Researcher: The target is the intracellular proteinase inhibitor BsuPI domain-containing protein from a Thermoplasmata archaeon.

Target sequence: MKIISVGEKDMVWHFGERVTLNVTVKSSTLLDNVTITIAGLKNKLNQMKLYKSTVIELAKGTDIISFSYSVPTCSPCNRLDPGVYYVNATISRNGEVLAEGSGTVKLVK

Starting minibinder: SLDEYLKEDVDDFNFEISEEDKKELREMIKNSYKNEGKLSEEEKREIIEEYGQILAYGLYYNELQKGELTKEEAKKIFIKYAKFIKKEIEEYEQ

Here is the predicted structure of the unmutated complex.
């Protein structure tokens, strides 16, 4: 089990925009009851402004899992400045981590 | 499921949504309607789940990793946010 990529190379998101994040995974077998968790856009208070978790089924081979997300506005309440942020993906099953991956995104106005 | 969570009683759980979070959620709902004009039932469910997960699991990510917040407590926080967002959507449409 491997995460091939989290998002695209040189990915840019605008504040307030609805975006799609693609996570490419490769599985050697068919697996059901797999949890994929996306966490990122960590602000200065160590809060993740991106967090999505869902249960999926992974086919043998390469899968692309797509996540829709509304990027927060650039406001003082969010404390999310323009810049480069990590976006992390974790695949787990029955409480065990099977794979981890990371990507970056540039947040602009 | 979200439907089952919305039926669960968490009134005895000691957690209050901050006024800052309430203000942000109201603004997000307002912007969603300005951008879309009208929200389908599926879109409402997606908003509730997306922001509920961020506000319960994203904001307390470090506490969950350290074991200072249990998964059951985070679920109750999620339910409180989900109920609040649902109520605010209903009020916005009135």
């Amino acid at each position: 089990m491997k995460i091939i990529s989290v998002g695209e190379k040189d990915m840019v998101w605008h504040f307030g925009e609805r975006v799609t994040l693609n996570v490419t995974v490769k599985s050697s077998t068919l697996l059901d009851n797999v949890t994929i968790t996306i966490a990122g856009l960590k602000n200065k208070l160590n809060q993740m402004k991106l967090y999505k978790s869902t249960v999926i089924e992974l086919a043998k081979g390469t899968d692309i899992i797509s996540f829709s997300y509304s990027v927060p506005t650039c406001s003082p309440c969010n404390r999310l400045d323009p810049g480069v942020y990590y976006v992390n993906a974790t695949i787990s099953r029955n409480g065990e981590v099977l794979a981890e991956g990371s990507g970056t995104v540039k947040l602009v106005k | 499921s979200l439907d089952e969570y919305l039926k669960e009683d968490v009134d005895d759980f000691n957690f209050e949504i901050s006024e800052e979070d309430k203000k942000e959620l109201r603004e997000m709902i307002k912007n969603s309607y300005k951008n879309e004009g009208k929200l389908s039932e599926e879109e409402k469910r997606e908003i509730i789940e997306e922001y509920g997960q961020i506000l319960a699991y994203g904001l307390y990510y470090n506490e969950l990793q350290k074991g200072e917040l249990t998964k059951e407590e985070a679920k109750k926080i999620f339910i409180k946010y989900a109920k609040f967002i649902k109520k605010e959507i209903e009020e916005y449409e009135q």

All structures and binding effects here come from computation rather than measurement.

What happens with alanine in place of Leu59, in the binder's third helix?

Modeller: The starting design has no reliable pose, so the leucine's contacts are unknown. The predicted effect is strongly positive, and this becomes the parent, the design to beat. Ala59 just brushes the target's Gln47 and Met48, suggesting that the branched leucine crowds this loop.

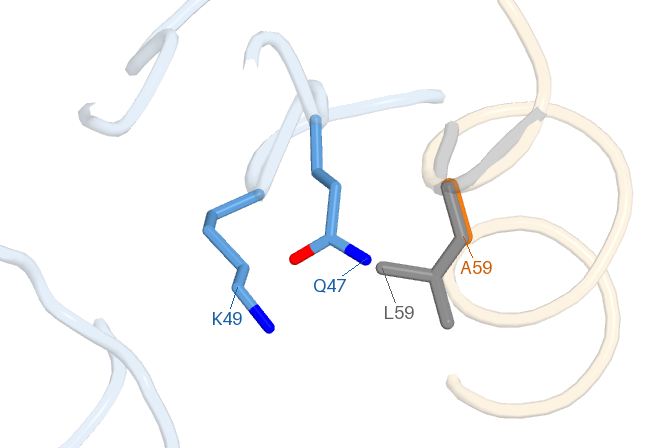
Alanine in place of Leu59 near target Gln47 and Lys49, with the old side chain gray, the new one orange and target residues blue. In every panel, a dashed line is a polar contact in that particular model; the text counts only contacts that most of the models share.

Researcher: And lysine in place of Glu20, in the second helix?

Modeller: The glutamate rests against target Cys77. The variant scores below the parent and is dropped. Lysine makes the same contact, so packing doesn't explain it; positive charge may be unwelcome near the target's Arg79.

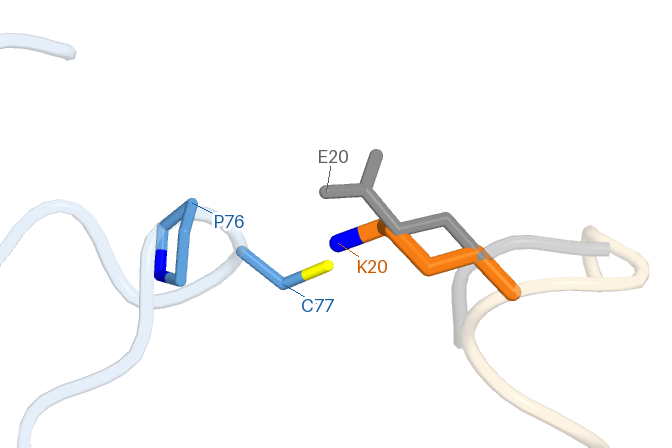
Lysine in place of Glu20, with target Pro76 and Cys77.

Researcher: What about asparagine in place of Ala59, together with aspartate in place of Asn62?

Modeller: Ala59 grazes the target's Gln47 and Met48, and Asn62 its Asn46. The pair is predicted to strengthen binding, and both mutations carry forward. Asn59 packs against Gln47 and hydrogen-bonds to target Lys49, while Asp62 forms a salt bridge with target Lys42. The binder's Glu24 also picks up Lys49 and Asn78. Polar partners for those lysines probably help, but neither mutation can be credited alone.

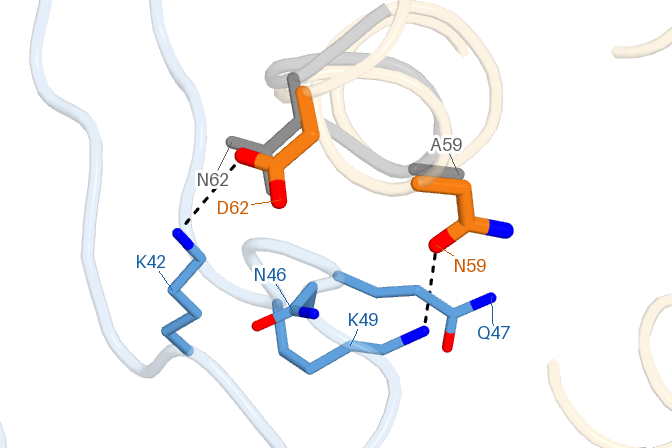
Asparagine in place of Ala59 and aspartate in place of Asn62, with target Lys42, Asn46, Gln47 and Lys49.

Researcher: How does arginine in place of Glu50 fare?

Modeller: This third-helix glutamate pairs with target Arg18 and hydrogen-bonds to the backbone of target Ser70. The mutation is predicted to weaken binding greatly, and no dependable pose remains. Reversing the charge presumably turns attraction to Arg18 into repulsion.

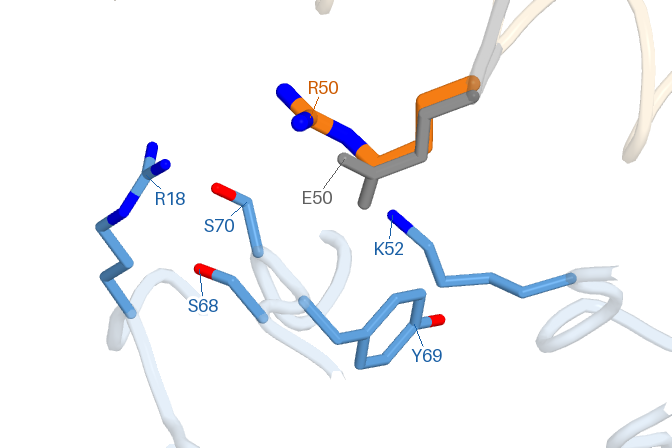
Arginine in place of Glu50, with target Arg18, Lys52 and Ser70.

Researcher: One turn along that helix, glutamine in place of Ile54?

Modeller: Ile54 nestles against the target's Lys49, Tyr51 and Tyr69. The variant is inferior by the score. Glutamine keeps Lys49 and hydrogen-bonds to the target's Met48 backbone, but loses both tyrosines, while binder Glu24 lets go of Lys49 and Asn78. One hydrogen bond apparently cannot repay the lost hydrophobic packing.

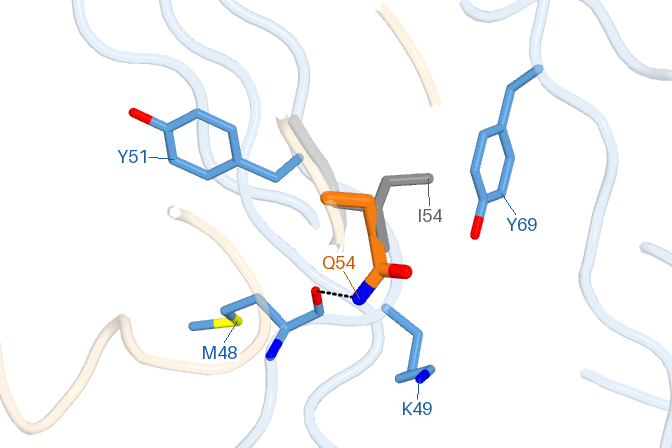
Glutamine in place of Ile54, with target Met48, Lys49, Tyr51 and Tyr69.

Researcher: Take aspartate in place of Glu24, in the second helix.

Modeller: Glu24 has its salt bridge to target Lys49 and leans on target Asn78. The predicted effect is negative. Asp24 touches only target Cys77. It has the same charge but is one carbon shorter, so reach seems to matter.

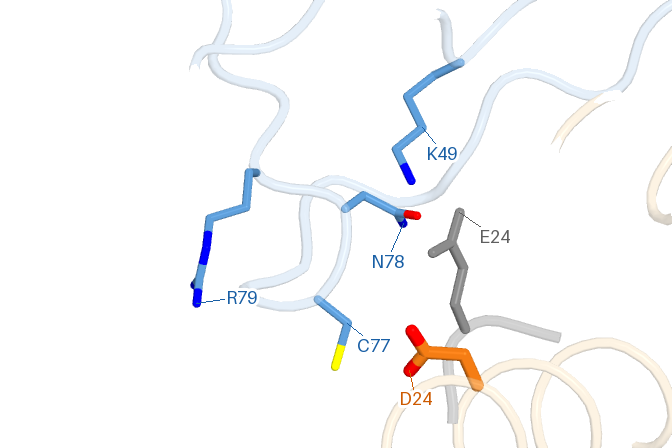
Aspartate in place of Glu24, with target Lys49, Cys77 and Asn78.

Researcher: What does isoleucine in place of Glu8 do?

Modeller: Glu8 lies in a binder loop, without lasting target contact. The variant scores about level with the parent, which stays. Isoleucine finds no partner either, as one might expect away from the interface.

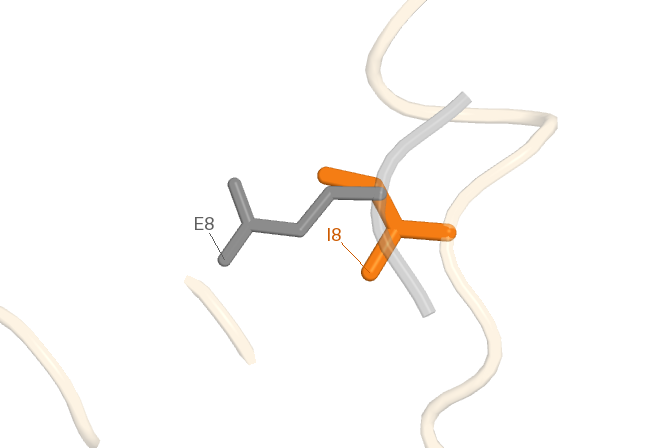
Isoleucine in place of Glu8, with no target residue close enough to draw.

Researcher: And leucine in place of Asn35?

Modeller: This second-helix asparagine only skims target Gly16. The variant is predicted to bind far more weakly, and its placement becomes uncertain. So faint a contact hardly explains that; a polar side chain may be needed here, perhaps for the binder's own shape.

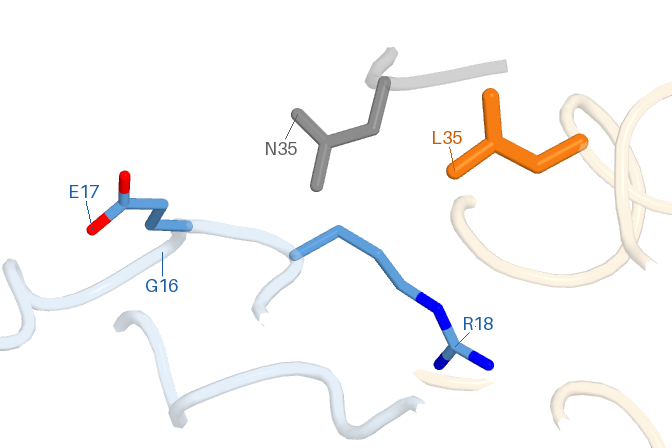
Leucine in place of Asn35, overlaid on the parent's pose, with target Gly16, Glu17 and Arg18.

Researcher: How about phenylalanine in place of Leu55, in the third helix?

Modeller: Leu55 has no persistent contact with the target. The variant scores far below the parent, with no trustworthy pose. Target contacts offer no explanation, but the larger ring might disturb packing between the binder's helices.

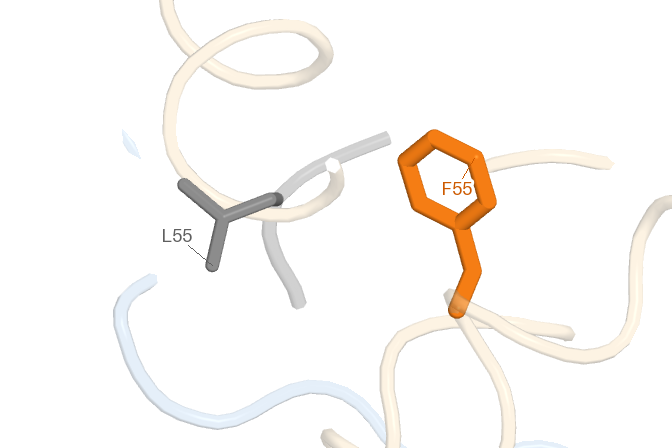
Phenylalanine in place of Leu55, overlaid on the parent's pose.

Researcher: Suppose we put tyrosine in place of Asn35.

Modeller: The parent still has asparagine there, lightly touching target Gly16. The predicted effect is strongly negative, and the pose is unresolved. Leucine and tyrosine are both bulkier and more hydrophobic than asparagine, so either property could be responsible.

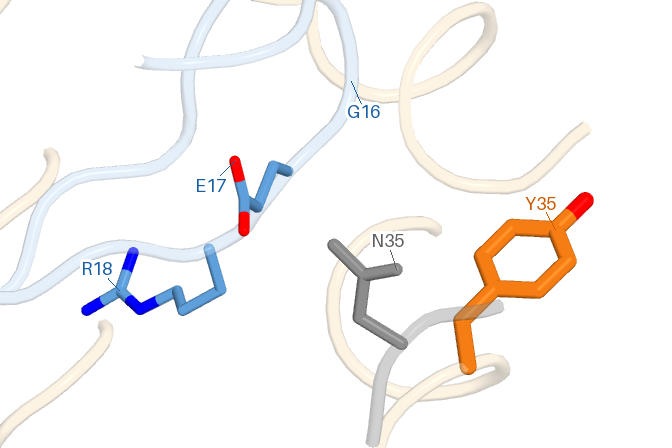
Tyrosine in place of Asn35, overlaid on the parent's pose, with target Gly16, Glu17 and Arg18.

Researcher: What if one round combines aspartate in place of Glu24 with glutamine in place of Ile54?

Modeller: Both original residues touch target Lys49; Glu24 also meets Asn78, and Ile54 meets Tyr51 and Tyr69. The combination is predicted to bind more weakly. As in the single mutants, Asp24 reaches only Cys77, and Gln54 trades the tyrosines for the Met48 backbone. Neither appears to make up for the other.

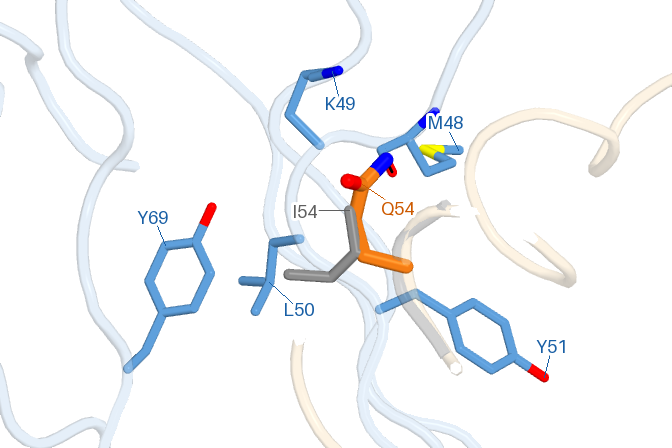
Glutamine in place of Ile54 in the double mutant, with target Met48, Lys49, Tyr51 and Tyr69.

Researcher: And leucine in place of Gly58?

Modeller: Gly58, in the third helix, makes a backbone-to-backbone hydrogen bond with target Met48. The variant is far inferior by the score and cannot be placed reliably. Glycine lets two backbones approach closely, and leucine probably holds them apart.

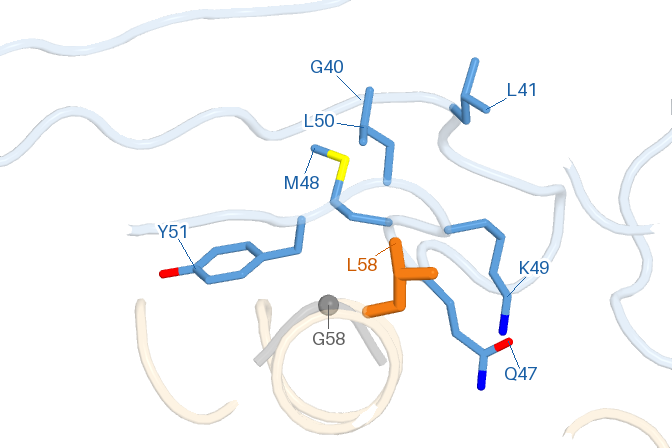
Leucine in place of Gly58, overlaid on the parent's pose, with target Gln47, Met48, Lys49 and Tyr51.

Researcher: What about valine in place of Gly58?

Modeller: The starting point is that same backbone bond to Met48. Valine is predicted to weaken binding sharply, again leaving no convincing pose. Even this smaller side chain seems too big, and its branching next to the backbone suits helices poorly.

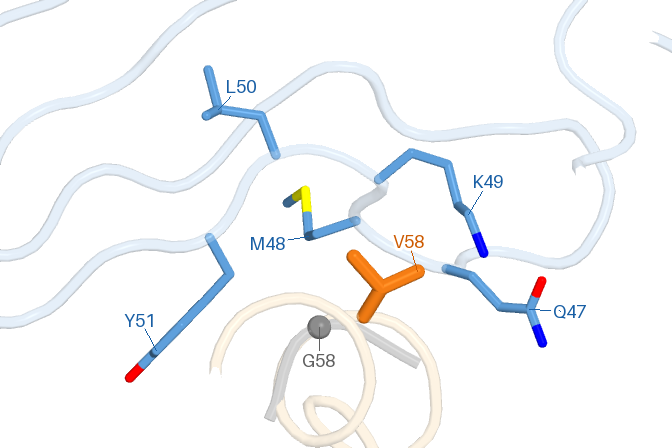
Valine in place of Gly58, overlaid on the parent's pose, with target Gln47, Met48, Lys49 and Tyr51.

Researcher: Consider leucine in place of Asn35 alongside phenylalanine in place of Leu55.

Modeller: Asn35 grazes target Gly16, and Leu55 has no stable target partner. Together the mutations score far below the parent. The binder shifts position, and neither new residue keeps hold of the target. Binder Glu50 loses its salt bridge to Arg18, and Glu24 its contact with Asn78, suggesting that changes outside the main contacts can displace them.

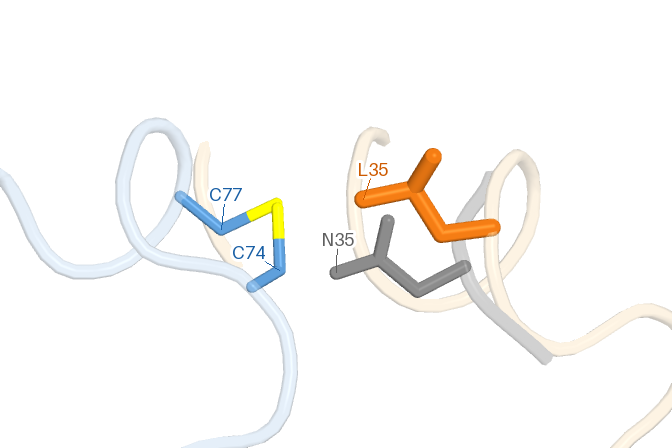
Leucine in place of Asn35 in the double mutant, with the old binder laid onto the new pose, near target Cys74 and Cys77.

Researcher: And isoleucine in place of Glu8 with aspartate in place of Glu24?

Modeller: Glu8 is clear of the target, while Glu24 engages its Lys49 and Asn78. The predicted effect is negative. Ile8 stays out of contact, and Asp24 again touches just Cys77. Given the single mutants, the shortened acid is the likely cause.

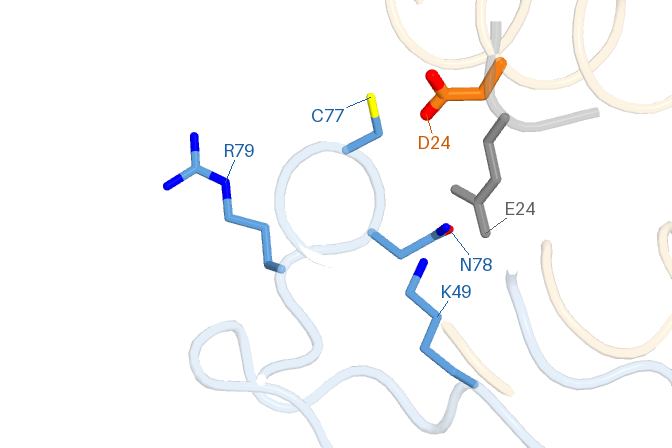
Aspartate in place of Glu24 in the double mutant, with target Lys49, Cys77 and Asn78.

Researcher: What comes of serine in place of Asn31?

Modeller: Asn31, in the second helix, lies against target Thr73. This variant is predicted to bind more weakly. Serine has no lasting target contact, and binder Glu24 slips off Asn78. The shorter side chain probably leaves this helix less supported.

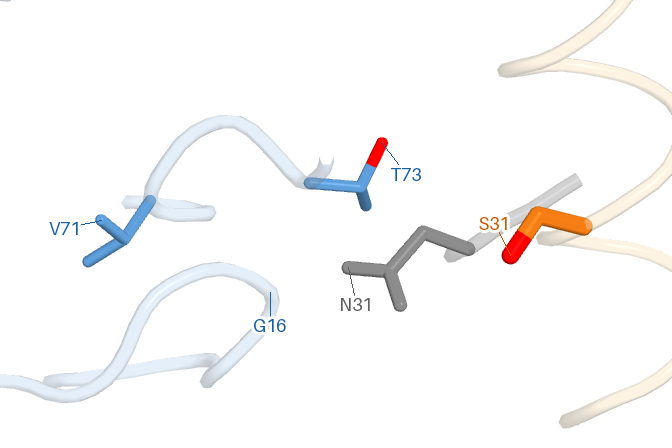
Serine in place of Asn31, with target Gly16, Val71 and Thr73.

Researcher: And alanine in place of Ile54?

Modeller: The isoleucine sits on the target's Lys49, Tyr51 and Tyr69. By the score, alanine is much inferior. It makes only glancing contact with Met48, Lys49 and Tyr51. With glutamine costing less, this site appears to want bulk, preferably hydrophobic.

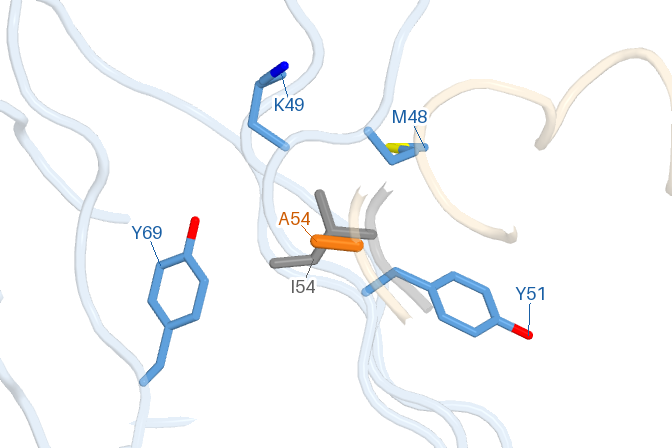
Alanine in place of Ile54, with target Met48, Lys49, Tyr51 and Tyr69.

Researcher: How does glutamine in place of Asp21 fare?

Modeller: Asp21, in the second helix, has no sustained target contact. The variant is predicted to bind more tightly and becomes the parent. Gln21 packs against target Cys77. Binder Glu24 gives up Lys49 and Asn78 for hydrogen bonds to the target's Ser75 and Cys77 backbone. The longer, neutral side chain may help the helix settle against this loop, and Glu24's salt bridge is evidently replaceable.

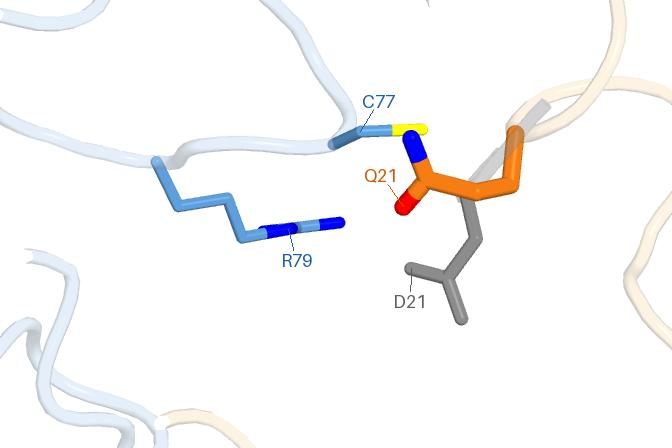
Glutamine in place of Asp21, with target Cys77 and Arg79.

Researcher: Which design is best overall?

Modeller: That one, carrying Gln21, Asn59 and Asp62. It scores far above the start and has a confidently predicted interface.

Its sequence: SLDEYLKEDVDDFNFEISEEQKKELREMIKNSYKNEGKLSEEEKREIIEEYGQILAYGNYYDELQKGELTKEEAKKIFIKYAKFIKKEIEEYEQ

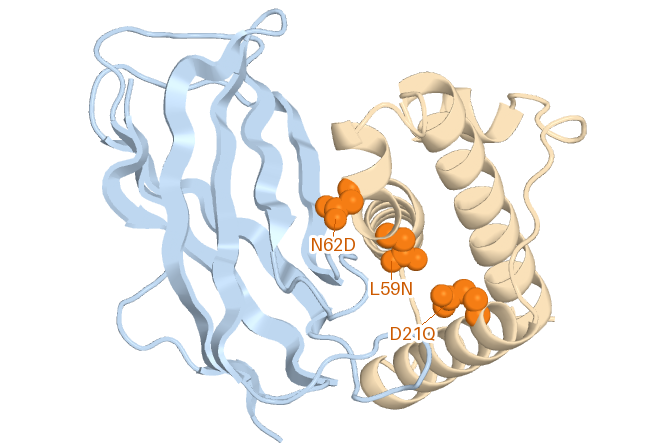
The whole final complex, with the target pale blue, the binder pale orange and side chains that differ from the start as orange spheres.

Researcher: So what does this target want from a binder?

Modeller: The predictions favor a helix with a close-fitting middle and acidic residues on either side. In the middle, binder Gly58 allows the backbone bond to target Met48, and Ile54 supplies hydrophobic bulk against Lys49. Binder Tyr57 and Tyr61 pack on target Tyr51, though neither is varied here. On one side, Glu50 pairs with target Arg18 and Lys52. On the other, Asn59 and Asp62, favored as a pair, meet target Lys49 and Lys42.

Against the target's loop around Cys77, the predictions favor longer polar side chains: the binder's Glu20, Gln21 and Glu24. They also favor keeping Asn31, Asn35 and Leu55. They argue against positive charge at binder positions 20 and 50, shorter side chains at 24, 31 and 54, added bulk at 35, 55 and 58, and leucine at 59.